Engineer: What is the target, and where does the binder sit?

Analyst: It is a helix-turn-helix protein from Anaerotruncus. The binder, a three-helix minibinder of 66 residues, lies against a mostly helical site in the second half of the target sequence, where hydrophobic and charged side chains mix. All structures and outcomes here are computed, and none has been checked by experiment.

Engineer: The target sequence is: MGLTKVSTFQDRLKTALGNMTATDLAKKIGLSKQAISTYMTGVRSPKQPVIAALASALNVNEAWLLGYDVSQERGNFDLYIASQDVPDYVKSTCKTDDDIKSLLQIFFSEDEINILFDYRELNKQGKEYIRQTMEMARAAYKKDHPISNVETG

The starting binder is: SRAAELRSFADAREYIIDAARRLLEYRRRGDEEGYEEVLAEAREFRPGLSDERVRVFRRVLIALVL

Modelled complex:
């Protein structure tokens, strides 16, 4: 399974530009207004360094700008989209807590996973106690005290 | 590199879903060697993700457990 191209660079560039003028964009990345105009109309296709500069200046995902079916947001993996794909996979495939733990091991240490599941087992009052205690610990021990950097959600 | 190729071919989301699928298959079969190999591979390619994308994945996964 790989990336699917569902749009063109030209359409994505127009979308990302929004209300900004071609002159403003050209100034921002150090190109002529003419060059930007030729990219907008499709007369010329920019090379990779220009594509990267455009994505950065417009604050969009580079692969999205190229027309791929991914999130437009540069610094946001599109939490909504990721949540829908990942939750559906988890619900359909993970039958036990051990299944879920296997998925978590890609991104979390064993200690972090254990803390997360221990927290899940707490009632509302227990969860609130842990949250408050963690806030106090972060205030007192995070900056100048070499204790754990582990956090609970 | 392989990490760079992954970012250019597929969304990091697609890679992680595929890795998780393989992890579960090996675990259910009791194949510890296969499981550890897939896990090591997935963790090796994780640094090819931006810190922001890693934070997004971690937050989504936490929400799914809670």
């Amino acid at each position: 399974m790989g990336l699917t191209k569902v749009s063109t660079f030209q359409d994505r560039l127009k979308t990302a530009l929004g209300n900004m003028t071609a002159t403003d964009l050209a100034k921002k990345i150090g190109l002529s207004k003419q060059a930007i105009s030729t990219y907008m109309t499709g007369v010329r296709s920019p090379k990779q360094p220009v594509i990267a500069a455009l994505a950065s200046a417009l604050n969009v995902n580079e692969a999205w700008l190229l027309g791929y079916d991914v999130s437009q947001e540069r610094g946001n993996f599109d939490l909504y989209i990721a949540s829908q794909d990942v939750p559906d996979y988890v619900k359909s495939t993970c039958k036990t807590d051990d299944d879920i733990k296997s998925l978590l091991q890609i991104f979390f240490s064993e200690d972090e996973i254990n803390i997360l599941f221990d927290y899940r087992e707490l009632n509302k009052q227990g969860k609130e106690y842990i949250r408050q205690t963690m806030e106090m610990a972060r205030a007192a021990y995070k900056k100048d005290h070499p204790i754990s950097n582990v956090e609970t959600g | 590199s392989r990490a760079a190729e992954l970012r250019s071919f597929a969304d990091a989301r697609e890679y992680i879903i595929d890795a998780a699928r393989r992890l579960l298959e090996y675990r259910r079969r009791g194949d510890e060697e296969g499981y550890e190999e897939v896990l090591a591979e997935a963790r090796e390619f994780r640094p090819g993700l931006s810190d922001e994308r890693v934070r997004v994945f971690r937050r989504v996964l936490i929400a799914l457990v809670l």

What does R to L at position 7 of the binder do?

Analyst: R7 sits in a loop with no stable target contact. Predicted affinity is essentially unchanged. L7 makes no lasting contact either, although the pose shifts. The starting binder remains the working design.

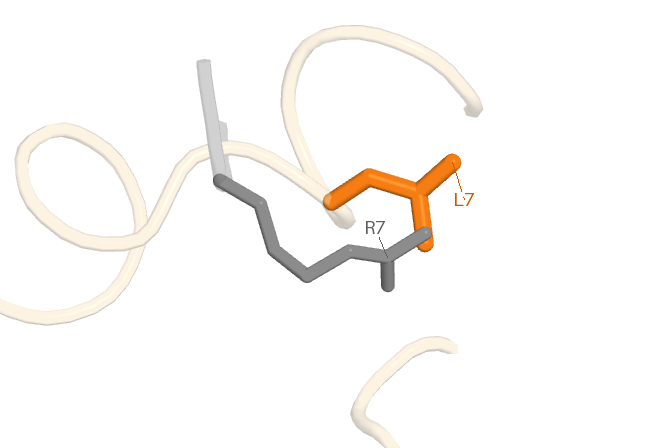
R to L at position 7, with no target residue near enough to draw; close-ups show old side chains in gray, new ones in orange and target residues in blue. These views use one predicted model apiece and draw its polar contacts as dashes; the text follows the consensus of the predictions, so the two can differ.

Engineer: And R to S at position 43?

Analyst: R43, in helix 2, hydrogen-bonds to the backbone of target Q105 and rests against I106. The edit is predicted to be severely damaging, leaving no reliable binding pose. Serine is probably too short to supply either contact.

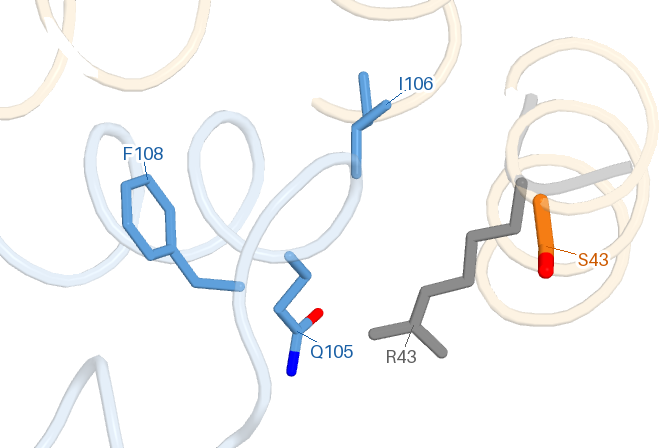
R to S at position 43, overlaid on the earlier pose, with target Q105, I106 and F108.

Engineer: What about R to L at position 27 with R to V at position 43?

Analyst: Besides R43, this replaces an arginine in helix 1 that touches target D98, forms a salt bridge with D99 and hydrogen-bonds to S102. Predicted affinity is far lower, and the mutant cannot be placed with confidence. Neither new side chain offers those polar interactions, but losing R43 could be enough by itself.

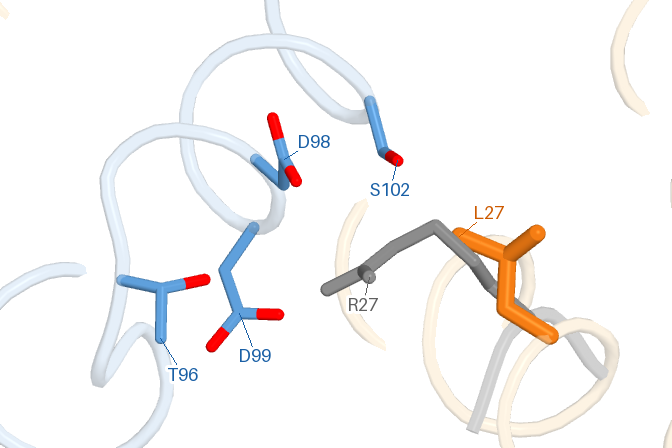
R to L at position 27, overlaid on the earlier pose, with target D98, D99 and S102.

Engineer: How does R to Q at position 53 fare?

Analyst: R53, in helix 3, has no persistent target contact. Predicted affinity increases, and this mutant becomes the working design. Q53 has no regular partner either. The pose shifts and binder R13 reaches target V86, but the contacts do not clearly explain the gain.

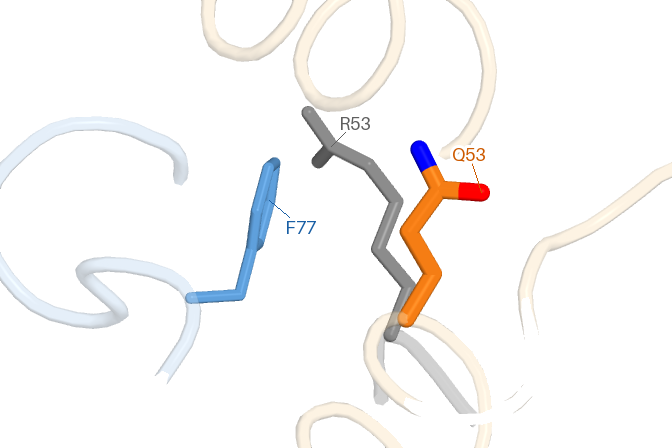
R to Q at position 53, with the old binder overlaid on the new pose, near target F77.

Engineer: Suppose we take A to D at position 19 and L to E at position 61.

Analyst: A19, in helix 1, has no stable target contact, while L61, in helix 3, nestles against target L103, L104, F107 and F108. Predicted affinity decreases sharply, and no dependable pose emerges. Burying a carboxylate in that hydrophobic patch is the likely cost, though D19 may contribute.

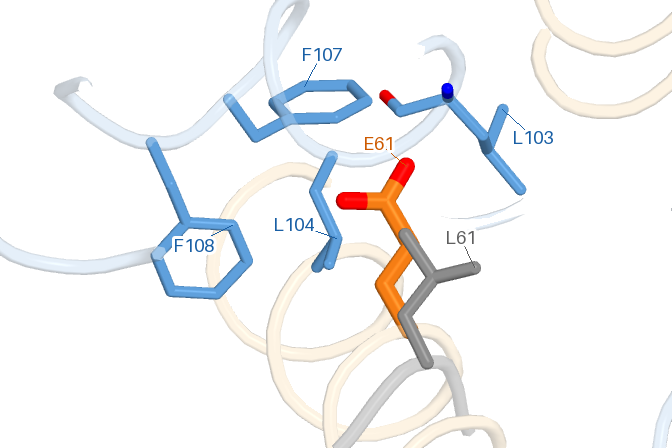
L to E at position 61, with target L103, L104, F107 and F108.

Engineer: And A to E at position 20 with L to E at position 66?

Analyst: A20, in helix 1, touches target L103, and the terminal L66 lies against Y119 and R120. The pair is predicted to be highly damaging. In a shifted pose, E20 still meets L103, while E66 loses its hold. Charge beside a leucine and lost packing at the tail are both plausible causes.

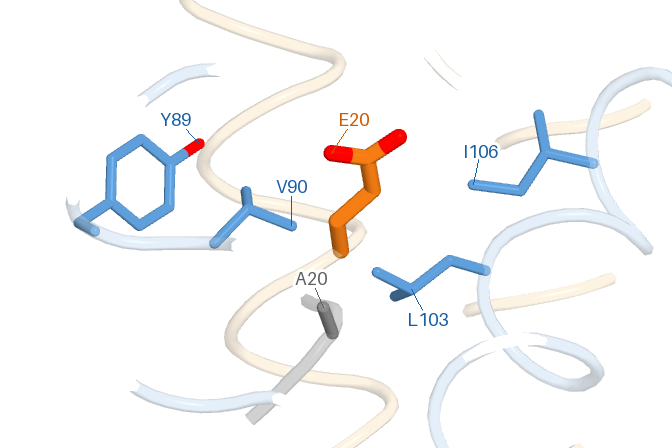
A to E at position 20, with target Y89, V90, L103 and I106.

Engineer: What about A to M at position 20 with L to F at position 64?

Analyst: A20 touches only target L103, and L64, in helix 3, only V90. Predicted affinity is higher, so both edits enter the working design. The pose adjusts, with M20 reaching target V86, Y89 and L103, and F64 covering P87, V90, K91 and I100. Larger nonpolar side chains probably fill the available space better, though the credit cannot be divided.

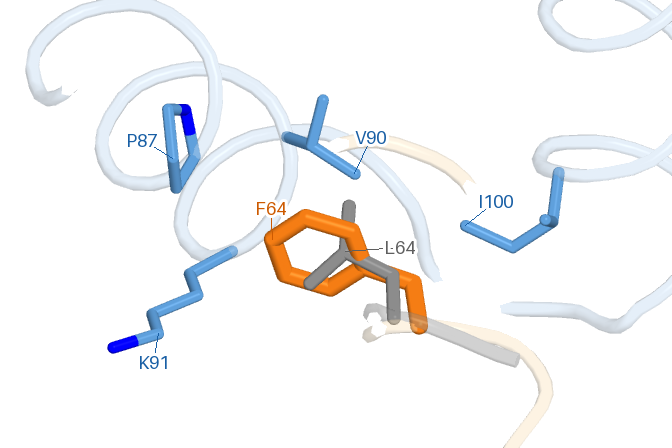
L to F at position 64, with target P87, V90, K91 and I100.

Engineer: How about R to A at position 13 and L to K at position 24?

Analyst: Both lie in helix 1. R13 has a salt bridge to target D85 and a hydrogen bond to the A82 backbone, while L24 touches D99 and L103. Predicted affinity is lower. The pose moves and A13 loses contact; K24 hydrogen-bonds to the target's T93 backbone but leaves L103. That new bond apparently cannot repay the losses.

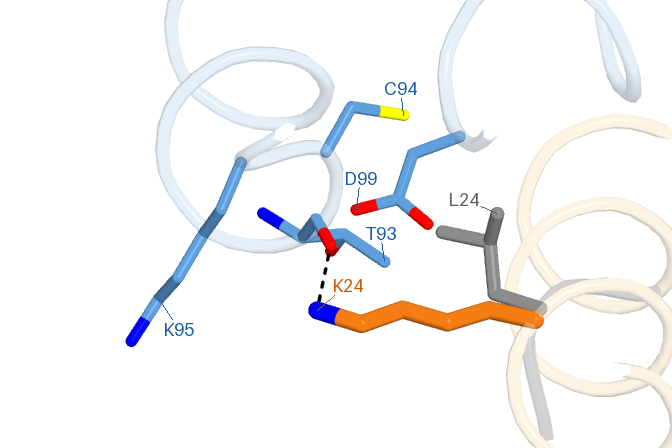
L to K at position 24, with the old binder overlaid on the new pose, near target T93, K95 and D99.

Engineer: And L to R at position 61 with F to M at position 64?

Analyst: Here L61 rests on target F107, and F64 spans P87, V90, K91 and I100. Predicted affinity decreases steeply, with no trustworthy pose. A positive charge probably suits the patch around position 61 as poorly as a negative one, and losing the ring at 64 may add to the cost.

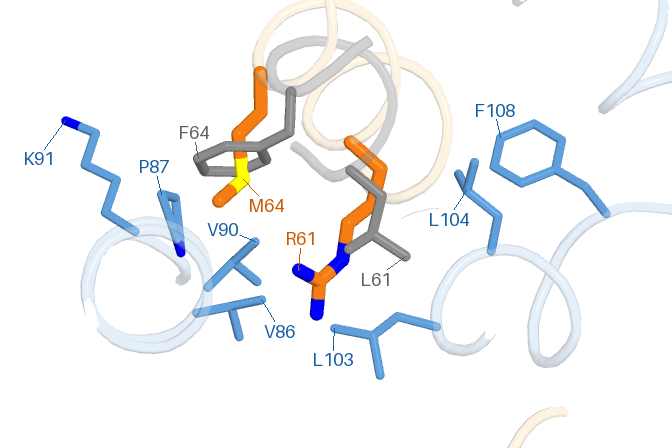
L to R at position 61 and F to M at position 64, overlaid on the earlier pose, with target P87, V90, L104 and F108.

Engineer: What happens with I to L at position 16 and R to W at position 58?

Analyst: I16, in helix 1, leans on target F107. R58, in helix 3, lies against F107 and F108, hydrogen-bonds to the F107 backbone and forms a salt bridge with E112. This mutant's predicted affinity is much lower. L16 only grazes F107, and W58 keeps the aromatic contacts but neither polar bond. Either loss could matter.

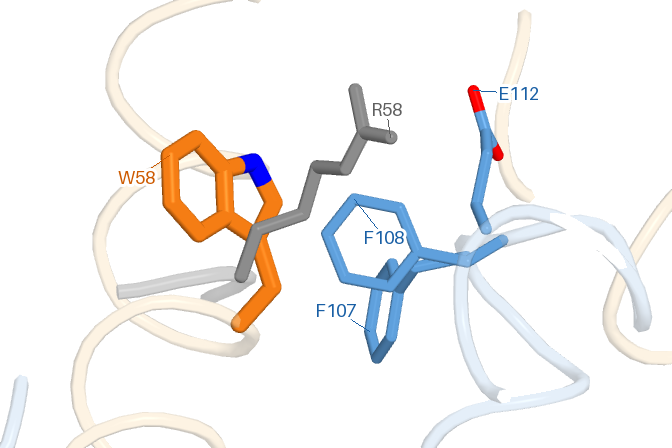
R to W at position 58, with target F107, F108 and E112.

Engineer: And E to R at position 52?

Analyst: E52, in helix 3, touches target L79 and N76, hydrogen-bonding to the latter's backbone. The charge reversal is predicted to be tolerated, with little change. R52 merely brushes target S71 and E73, which suggests the original contacts are dispensable. The working design keeps E52.

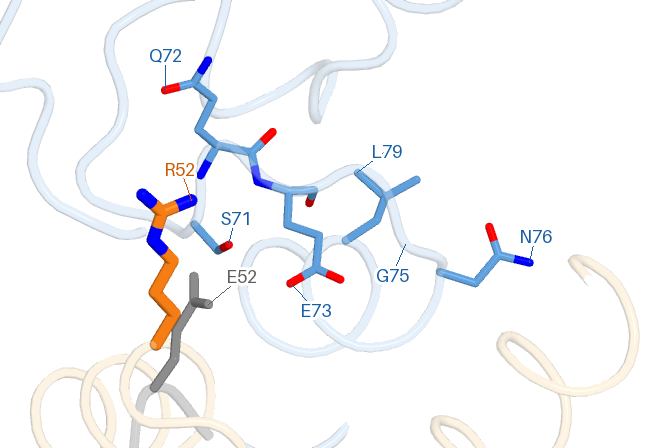
E to R at position 52, with target S71, E73, N76 and L79.

Engineer: What about Y to F at position 35 with R to P at position 46?

Analyst: Y35, in helix 2, rests on target S102 and hydrogen-bonds to it and Q105. R46, in a loop, hydrogen-bonds to the backbone of target I106 and F107. The pair is predicted to be advantageous and joins the working design. F35 still lies on S102, while P46 has no stable contact. Despite the lost hydrogen bonds, binder M20 adds target V90 and I106, and binder I16 adds V86. Better packing elsewhere may explain the gain, but neither edit is isolated.

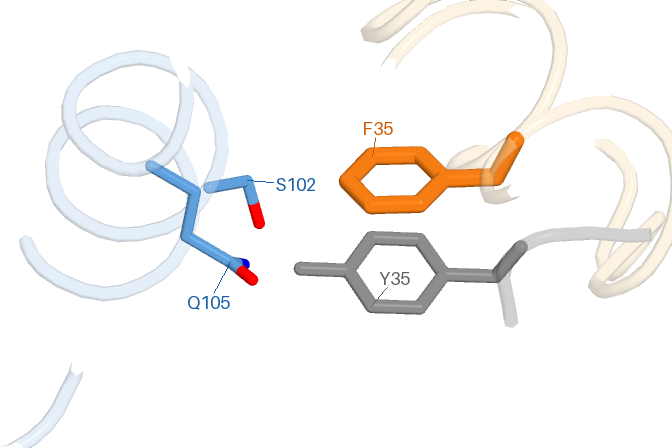
Y to F at position 35, with target S102 and Q105.

Engineer: How do R to L at position 13 and L to V at position 61 fare?

Analyst: R13 bonds to target A82 and D85, and L61 now contacts V86, P87, L104, F107 and F108. Predicted affinity decreases substantially. In a shifted pose, L13 skims the surface without polar bonds, and V61 retains only F107. Valine seems too short for this patch, though the lost salt bridge may share the blame.

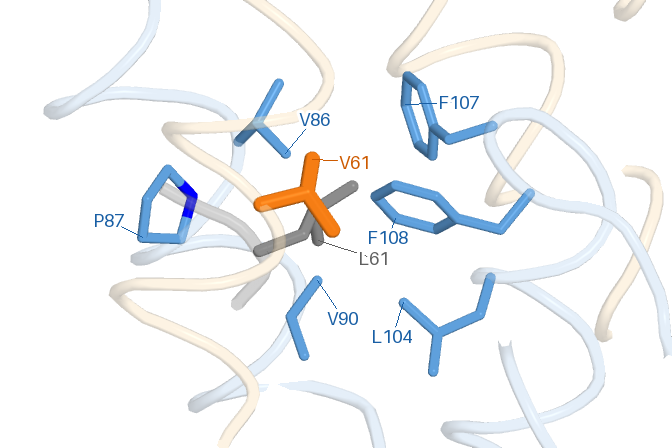
L to V at position 61, with target V86, P87, L104, F107 and F108.

Engineer: And F to L at position 35?

Analyst: F35 lies against target S102. With leucine, predicted affinity is lower. L35 makes no lasting contact, and binder R43 loses its packing against target I106. Tyrosine and phenylalanine both reach S102, so the ring's size and shape probably matter.

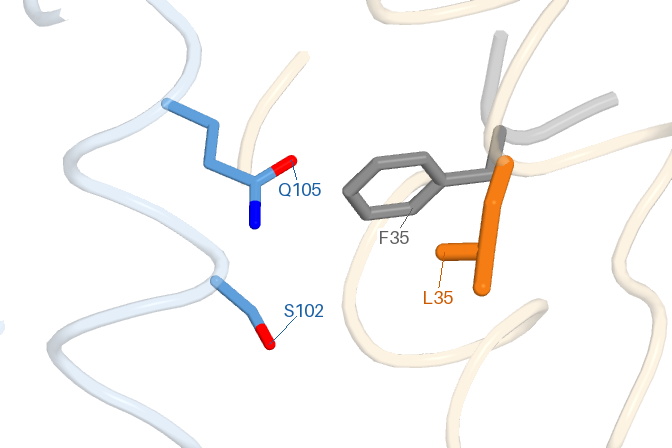
F to L at position 35, with target S102 and Q105.

Engineer: What does F to Y at position 57 do?

Analyst: F57, in helix 3, contacts target S83, V86 and F107. Predicted affinity stays about level. Y57 keeps the same partners, so the hydroxyl seems to fit without adding anything. The working design retains F57.

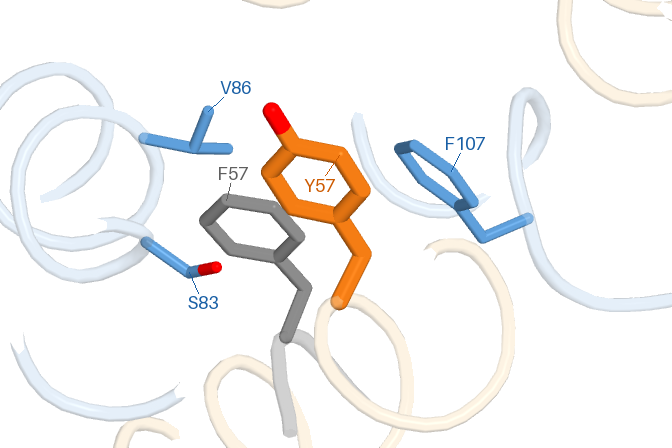
F to Y at position 57, with target S83, V86 and F107.

Engineer: And E to P at position 52 with V to L at position 56?

Analyst: Both helix 3 residues touch target L79. Together the edits are predicted to be very damaging. The pose shifts: P52 loses contact, L56 moves to target V86, and binder F9 leaves L79, A82 and S83. Since arginine is tolerated at 52, proline may be distorting the helix, or the larger L56 may be displacing it.

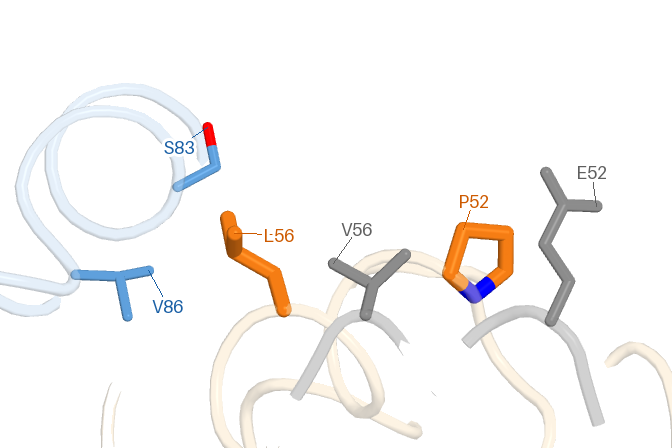
E to P at position 52 and V to L at position 56, with the old binder overlaid on the new pose, near target S83 and V86.

Engineer: Which design comes out best overall?

Analyst: The one carrying M20, F35, P46, Q53 and F64. Its predicted affinity is far higher than the starting binder's, and its interface is modelled with confidence. Its sequence is: SRAAELRSFADAREYIIDAMRRLLEYRRRGDEEGFEEVLAEAREFPPGLSDEQVRVFRRVLIAFVL

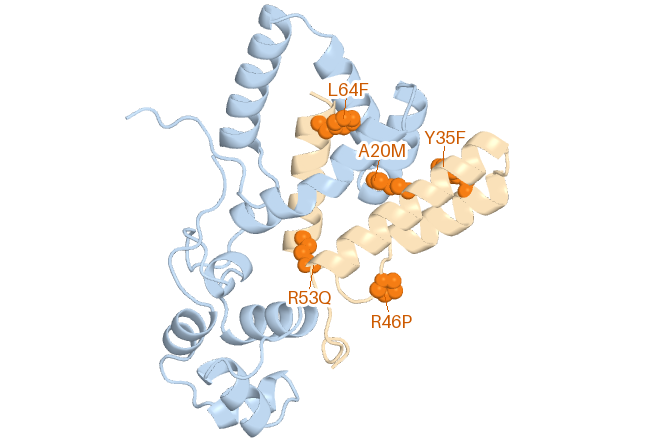
The final complex, with the target pale blue, the binder pale orange and side chains that differ from the start as orange spheres.

Engineer: So what does this target want from a binder?

Analyst: The predictions favor substantial nonpolar side chains, namely binder M20, L61 and F64, over the patch around target V86, V90, L103, L104, F107 and F108. They also favor an aromatic ring at binder position 35 and accept either F or Y at 57.

Around that core, they favor arginines: binder R43 at the target's Q105 backbone, R13 at D85, R27 at D99 and R58 at E112. Only R43 is tested alone, so the others are less certain.

Mutants with charge at binder positions 20 or 61, a shorter residue at 61, or P52 together with L56 all have much lower predicted affinity. Each comes from a paired edit, but the predictions favor avoiding them all.